Researcher: The target is a globin from Paracoccaceae: MSRPAEIPPPLHPDQVALIEASFTRVLRHKAALADLVYERYFALDPQARGLFPPDLTVQRAKVMQALTSIVRSLHSDADLSRLAEGLARSHQRFGLTGQQYQHMATAIIGALHDSLGAGLTDETRSSWQAAFDRLLPMVSDAQARLDGAD

The starting binder is a nanobody, numbered sequentially along its chain: DVQLVESGGGLVQPGGSLRLSCAASGFTFSEYAMGWFRQAPGKEREFIGAITPLFGITFYAVSEWGRFTISRDNSKNTLYLQMNSLRPEDTAVYYCAAVFTGYITRPESYDYWGQGTLVTVSS

Modeller: All structures and binding effects here are computed, and would need experiments to confirm them.

Researcher: What does the binder swap Ile104→Phe do? In CDR3, the isoleucine rests against target Pro13, Asp14 and Ala17, with a backbone hydrogen bond to Asp14.

Modeller: It is predicted to diminish binding sharply. No reliable pose emerges, so it is only an inference that the ring is too bulky here.

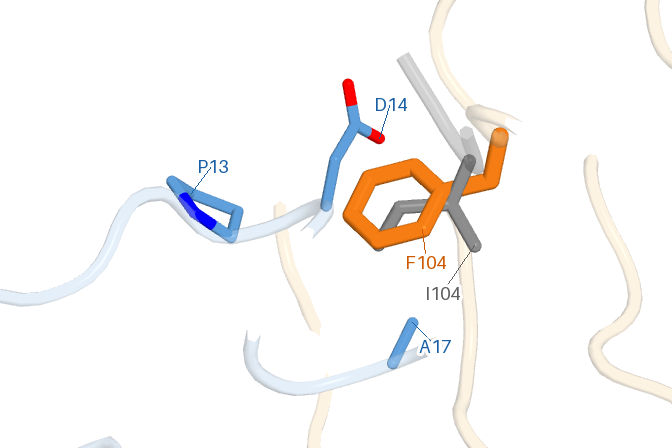
Ile104→Phe beside target Pro13, Asp14 and Ala17, with the old side chain gray, the new one orange and target residues blue. Dashes in these pictures mark polar contacts in a single prediction; the description keeps to bonds found in a majority of the models.

Researcher: Next door, Thr105 touches target Asp14 and hydrogen-bonds to it through both backbone and side chain. What about Thr105→His?

Modeller: Predicted binding is greatly diminished. Histidine still touches and hydrogen-bonds to Asp14, but the backbone bond disappears. The smaller threonine probably lets the loop approach more closely.

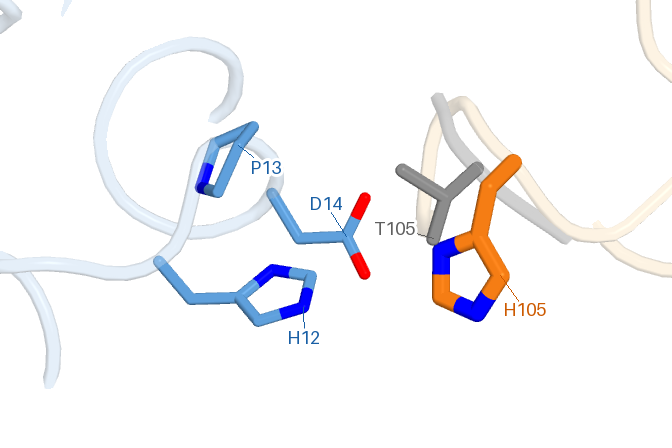
Thr105→His with target His12, Pro13 and Asp14.

Researcher: And Phe55→Met in CDR2? Phenylalanine lies against target Glu20, Thr68, Val71 and Arg72, with a backbone bond to Glu20.

Modeller: This mutant is predicted to diminish binding. Methionine keeps the same partners, so the contacts offer no explanation, though a flat, rigid ring may fill the space better.

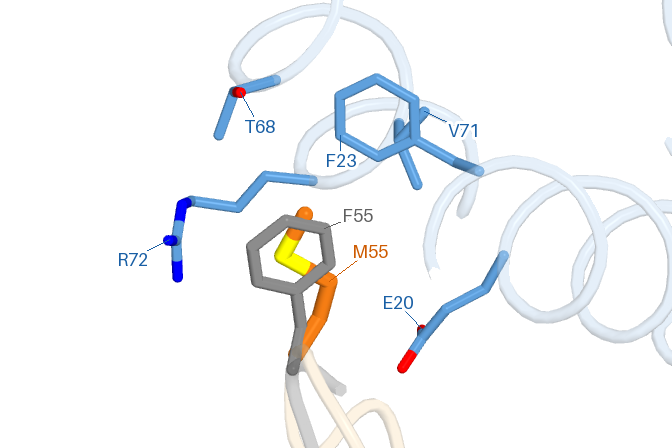
Phe55→Met among target Glu20, Thr68, Val71 and Arg72.

Researcher: Thr101 only grazes target Leu18 and Arg25. How does Thr101→Tyr fare?

Modeller: It is predicted to boost binding, and this mutant becomes the working design. Tyrosine meets target Leu18 and Ala21 and hydrogen-bonds to Thr124 and the Gly119 backbone. Its longer reach seems to outweigh a lost contact between binder Leu54 and target Leu27.

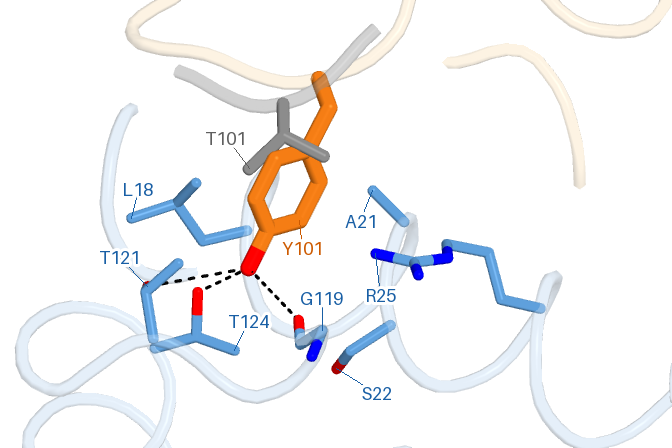
Thr101→Tyr with target Leu18, Ala21, Gly119 and Thr124.

Researcher: What happens with Ile57→Arg, where isoleucine leans on target His75?

Modeller: The swap is predicted to diminish binding, so isoleucine stays. Arginine keeps that contact and hydrogen-bonds to His75 and the backbone of target Arg72. However, it also approaches Arg72's positive charge, and repulsion may outweigh those bonds.

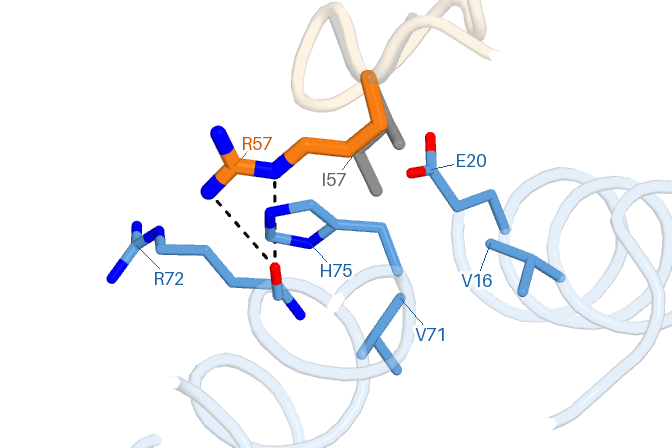
Ile57→Arg near target Glu20, Arg72 and His75.

Researcher: Leu54 sits against target Glu20 and bonds to it through its backbone. What about Leu54→Arg?

Modeller: Binding is expected to diminish steeply, and the mutant cannot be placed with confidence. Despite the nearby glutamate, a charge may be unwelcome beside target Phe23 and Leu27, which leucine touches in the starting design.

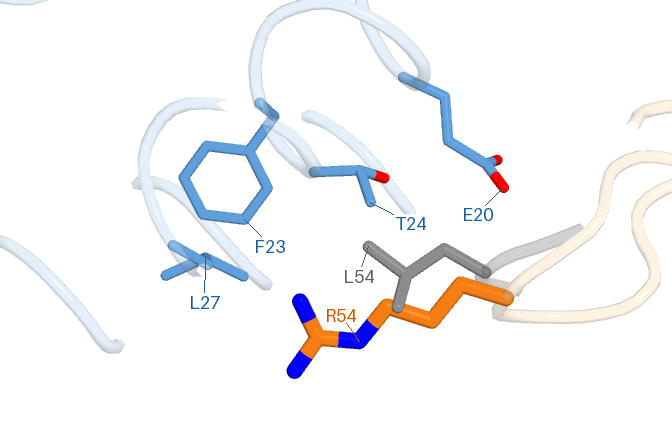
Leu54→Arg laid onto the earlier design's pose, with target Glu20, Phe23, Thr24 and Leu27.

Researcher: Take Pro53→Asn and Phe100→Arg together. The proline just brushes target Glu20, and the phenylalanine just brushes target Ala21.

Modeller: The pair is predicted to boost binding, and both join the working design. Asn53 hydrogen-bonds to target Thr24, while Arg100 sits near the like charge of target Arg28. Binder Thr52, Leu54 and Tyr101 also gain contacts. The new bond is a plausible contributor, but neither swap is assessed alone.

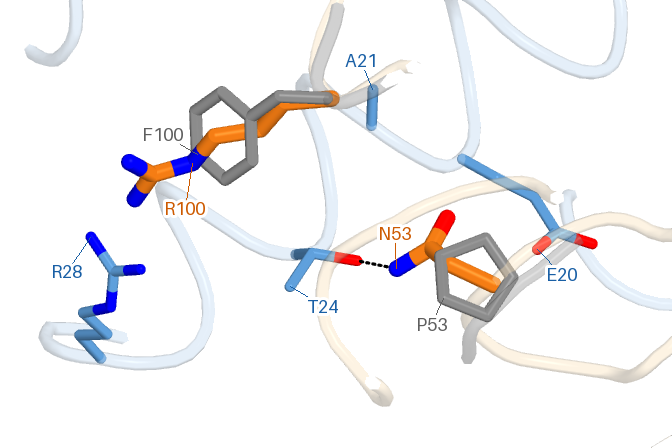
Pro53→Asn and Phe100→Arg with target Glu20, Ala21, Thr24 and Arg28.

Researcher: What of Asn53→Phe with Ile104→Val? Asparagine bonds to target Thr24, while isoleucine touches target Pro13 and Ala17 and makes its backbone bond to Asp14.

Modeller: Together they are predicted to diminish binding. Phe53 trades the Thr24 bond for packing against target Ala21 and Thr24 and a backbone bond to Glu20. Valine keeps isoleucine's partners. Either the lost bond or valine's smaller surface could be responsible.

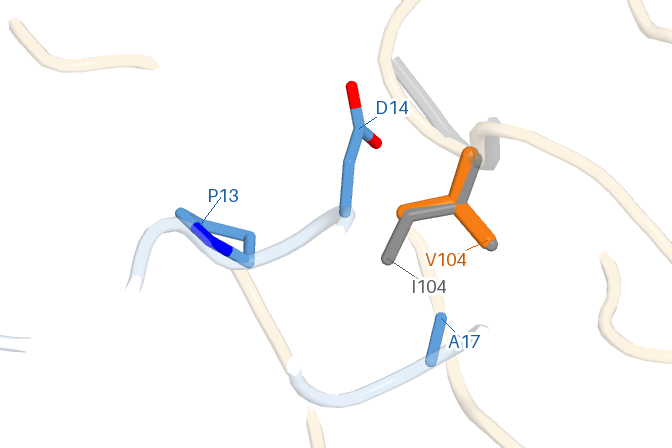
Ile104→Val beside target Pro13, Asp14 and Ala17.

Researcher: How does Ile104→Phe do in this working design, where isoleucine meets those same three target residues?

Modeller: It strongly diminishes predicted binding. Phenylalanine retains the local contacts, but binder Tyr101 exchanges its bonds to target Gly119 and Thr124 for one to Arg25. That suggests the larger ring disturbs the rest of CDR3.

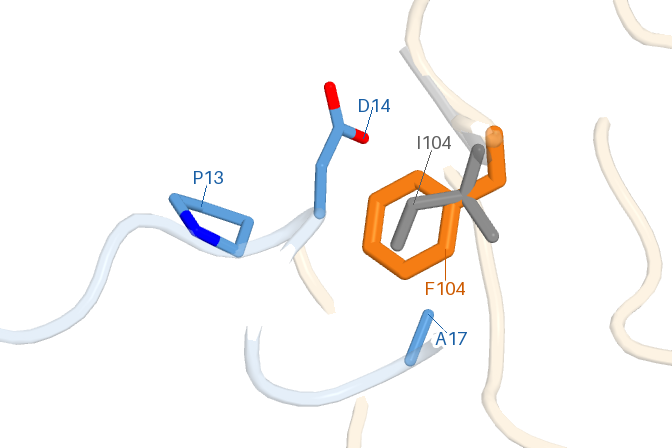
Ile104→Phe with target Pro13, Asp14 and Ala17.

Researcher: And Ile57→Arg in this background, with isoleucine still against target His75?

Modeller: Here it is predicted to boost binding, and it enters the working design. Arginine again touches His75 and bonds to it and to the target's Arg72 backbone, now without the close approach of like charges. Binder Phe55 and Tyr101 shed some contacts. The swaps at 53 and 100 may have shifted the pose enough to relieve the repulsion.

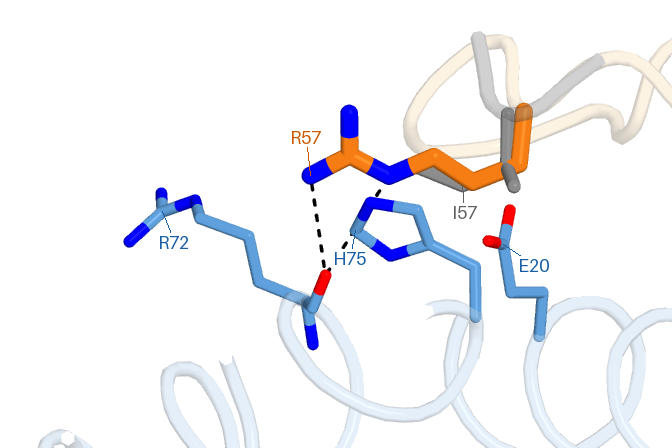
Ile57→Arg beside target Glu20, Arg72 and His75.

Researcher: Ile104 still covers target Pro13 and Ala17 and bonds to Asp14. What does Ile104→Leu do?

Modeller: Leucine is predicted to diminish binding. It keeps those contacts, but binder Thr105 loses its backbone bond to Asp14, and binder Tyr103 leaves target Leu18 and Glu123. Different branching alone may be enough to displace the neighbours.

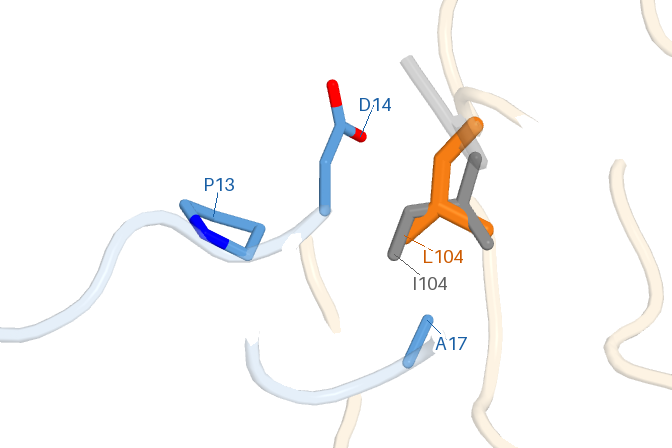
Ile104→Leu with target Pro13, Asp14 and Ala17.

Researcher: Consider Glu31→Trp with Phe55→Arg. Glu31, in CDR1, forms a salt bridge with target Arg28. Phe55 contacts target Glu20, Val71 and Arg72.

Modeller: Computed binding is severely diminished, with no dependable pose. Removing the salt bridge could hurt, as could placing a positive charge beside Arg72, but the two effects cannot be separated.

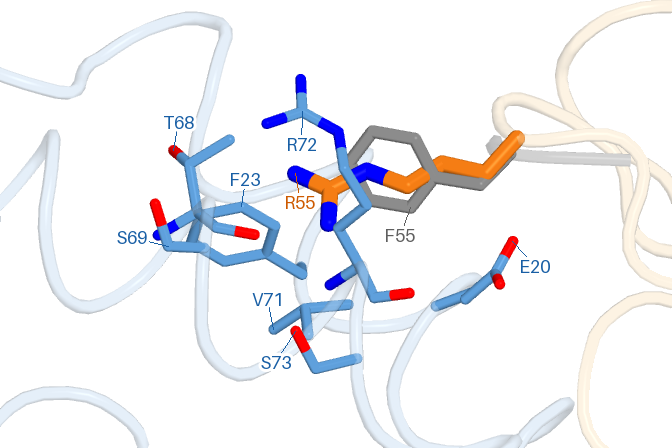
Phe55→Arg laid onto the earlier design's pose, with target Glu20, Thr68, Val71 and Arg72.

Researcher: Asn53 now hydrogen-bonds to target Thr24 and the Ala21 backbone. What about Asn53→Arg?

Modeller: That is predicted to diminish binding greatly. Arginine lies against both residues but bonds to neither, and binder Thr52 loses touch with target Ala17. A short polar side chain seems better matched to these partners.

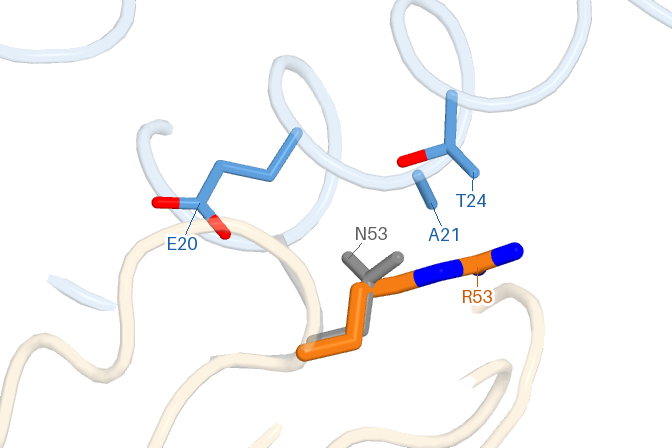
Asn53→Arg near target Glu20, Ala21 and Thr24.

Researcher: And Thr52→Tyr? Threonine nestles against target Ala17 and Glu20, hydrogen-bonding to the latter.

Modeller: The prediction is for sharply diminished binding. Tyrosine reaches target Val16 and His75 and bonds to the Pro13 backbone, but the Glu20 bond goes. So do the bonds from binder Phe55 to Glu20 and from binder Arg57 to target Arg72. The ring probably pushes CDR2 out of position.

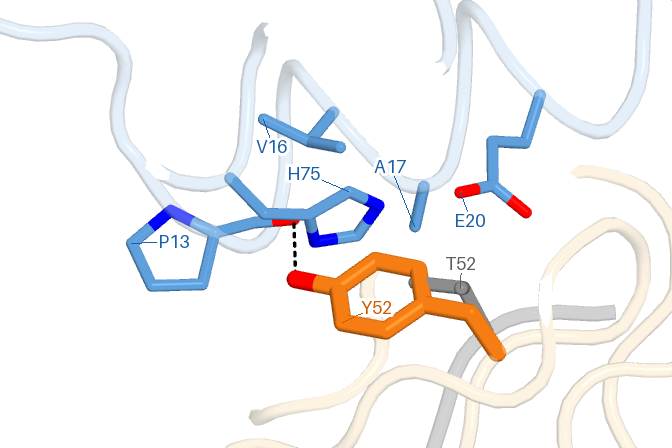
Thr52→Tyr among target Pro13, Val16, Ala17, Glu20 and His75.

Researcher: Tyr103 spans target Asp14, Leu18 and Glu123. What follows from Tyr103→Ala?

Modeller: Predicted binding is essentially unchanged, and the working design keeps tyrosine. Alanine touches only Asp14, but binder Arg106 gains a salt bridge to that residue and binder Tyr101 meets target Arg25. These may compensate, or the ring may contribute little.

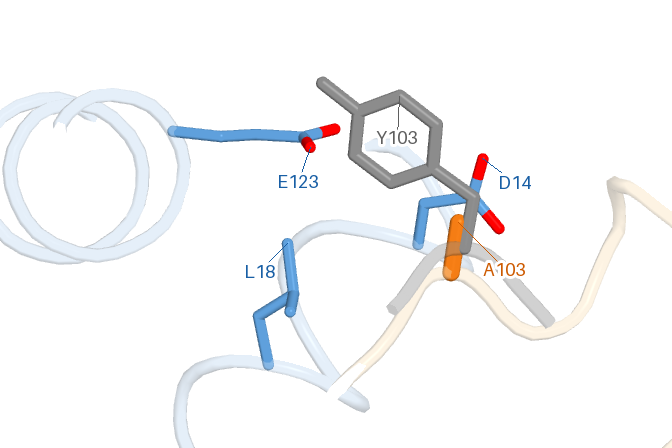
Tyr103→Ala with target Asp14, Leu18 and Glu123.

Researcher: How about Arg57→Gln? Arginine rests on target His75, bonding to it and to the Arg72 backbone.

Modeller: Glutamine is predicted to diminish binding. It hydrogen-bonds to target Glu20 and His75 and to the Val71 and His75 backbones, but misses Arg72. That particular bond, or arginine's charge, may matter more than extra partners.

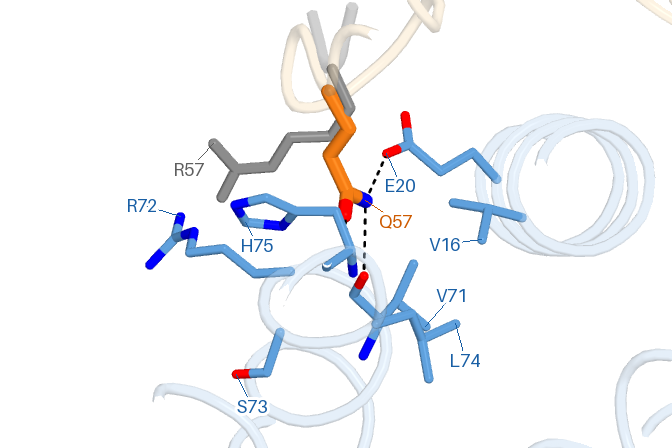
Arg57→Gln near target Glu20, Val71, Arg72 and His75.

Researcher: And Arg57→Leu, starting from the same bonds to target Arg72 and His75?

Modeller: This mutant is expected to diminish binding heavily. Leucine still touches His75, but its side chain cannot make either hydrogen bond, which likely accounts for the loss.

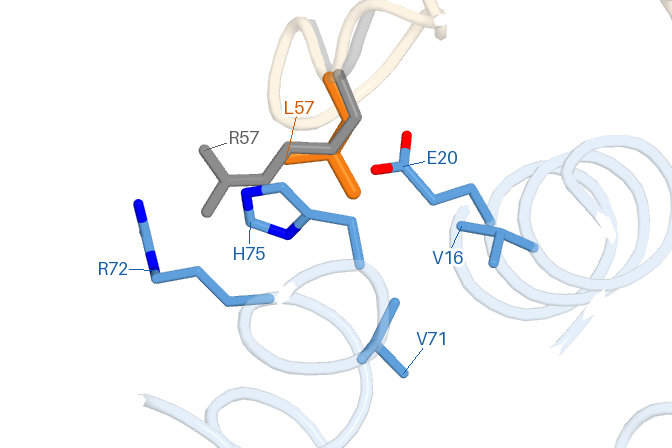
Arg57→Leu with target Glu20, Val71, Arg72 and His75.

Researcher: Which design comes out best overall?

Modeller: The one carrying Pro53→Asn, Ile57→Arg, Phe100→Arg and Thr101→Tyr. Together these are predicted to boost binding greatly over the start, with a confidently modelled interface. Its sequence is: DVQLVESGGGLVQPGGSLRLSCAASGFTFSEYAMGWFRQAPGKEREFIGAITNLFGRTFYAVSEWGRFTISRDNSKNTLYLQMNSLRPEDTAVYYCAAVRYGYITRPESYDYWGQGTLVTVSS

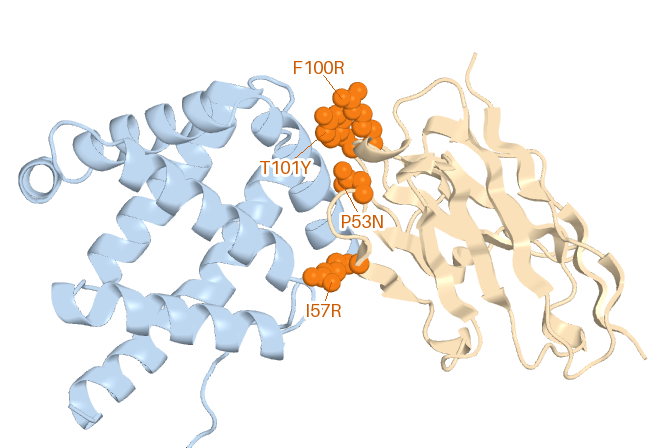
The final complex, with the target pale blue, the binder pale orange and side chains that differ from the start as orange spheres.

Researcher: So what does this target want from a binder?

Modeller: The predictions favor close hydrogen bonding to two target acids, Glu20 from CDR2 and Asp14 from CDR3. Around Glu20, the binder does best with a small threonine at 52, hydrophobic leucine at 54 and aromatic phenylalanine at 55. Flanking these, the predictions prefer a short polar asparagine at 53 and, once Asn53 and Arg100 are present, arginine at 57.

Around target Asp14, they favor the binder's compact, branched Ile104 and Thr105. Tyrosine is preferred to threonine at 101, although only its contact with target Ala21 persists, while 103 tolerates alanine. Binder Glu31 keeps its salt bridge, whose separate worth is unknown.

The swaps to avoid are rings at 52, 104 or 105, arginine at 53 or 54, and leucine at 57 or 104. Added bulk appears useful where a side chain falls short of the target, and costly where it disrupts existing hydrogen bonds.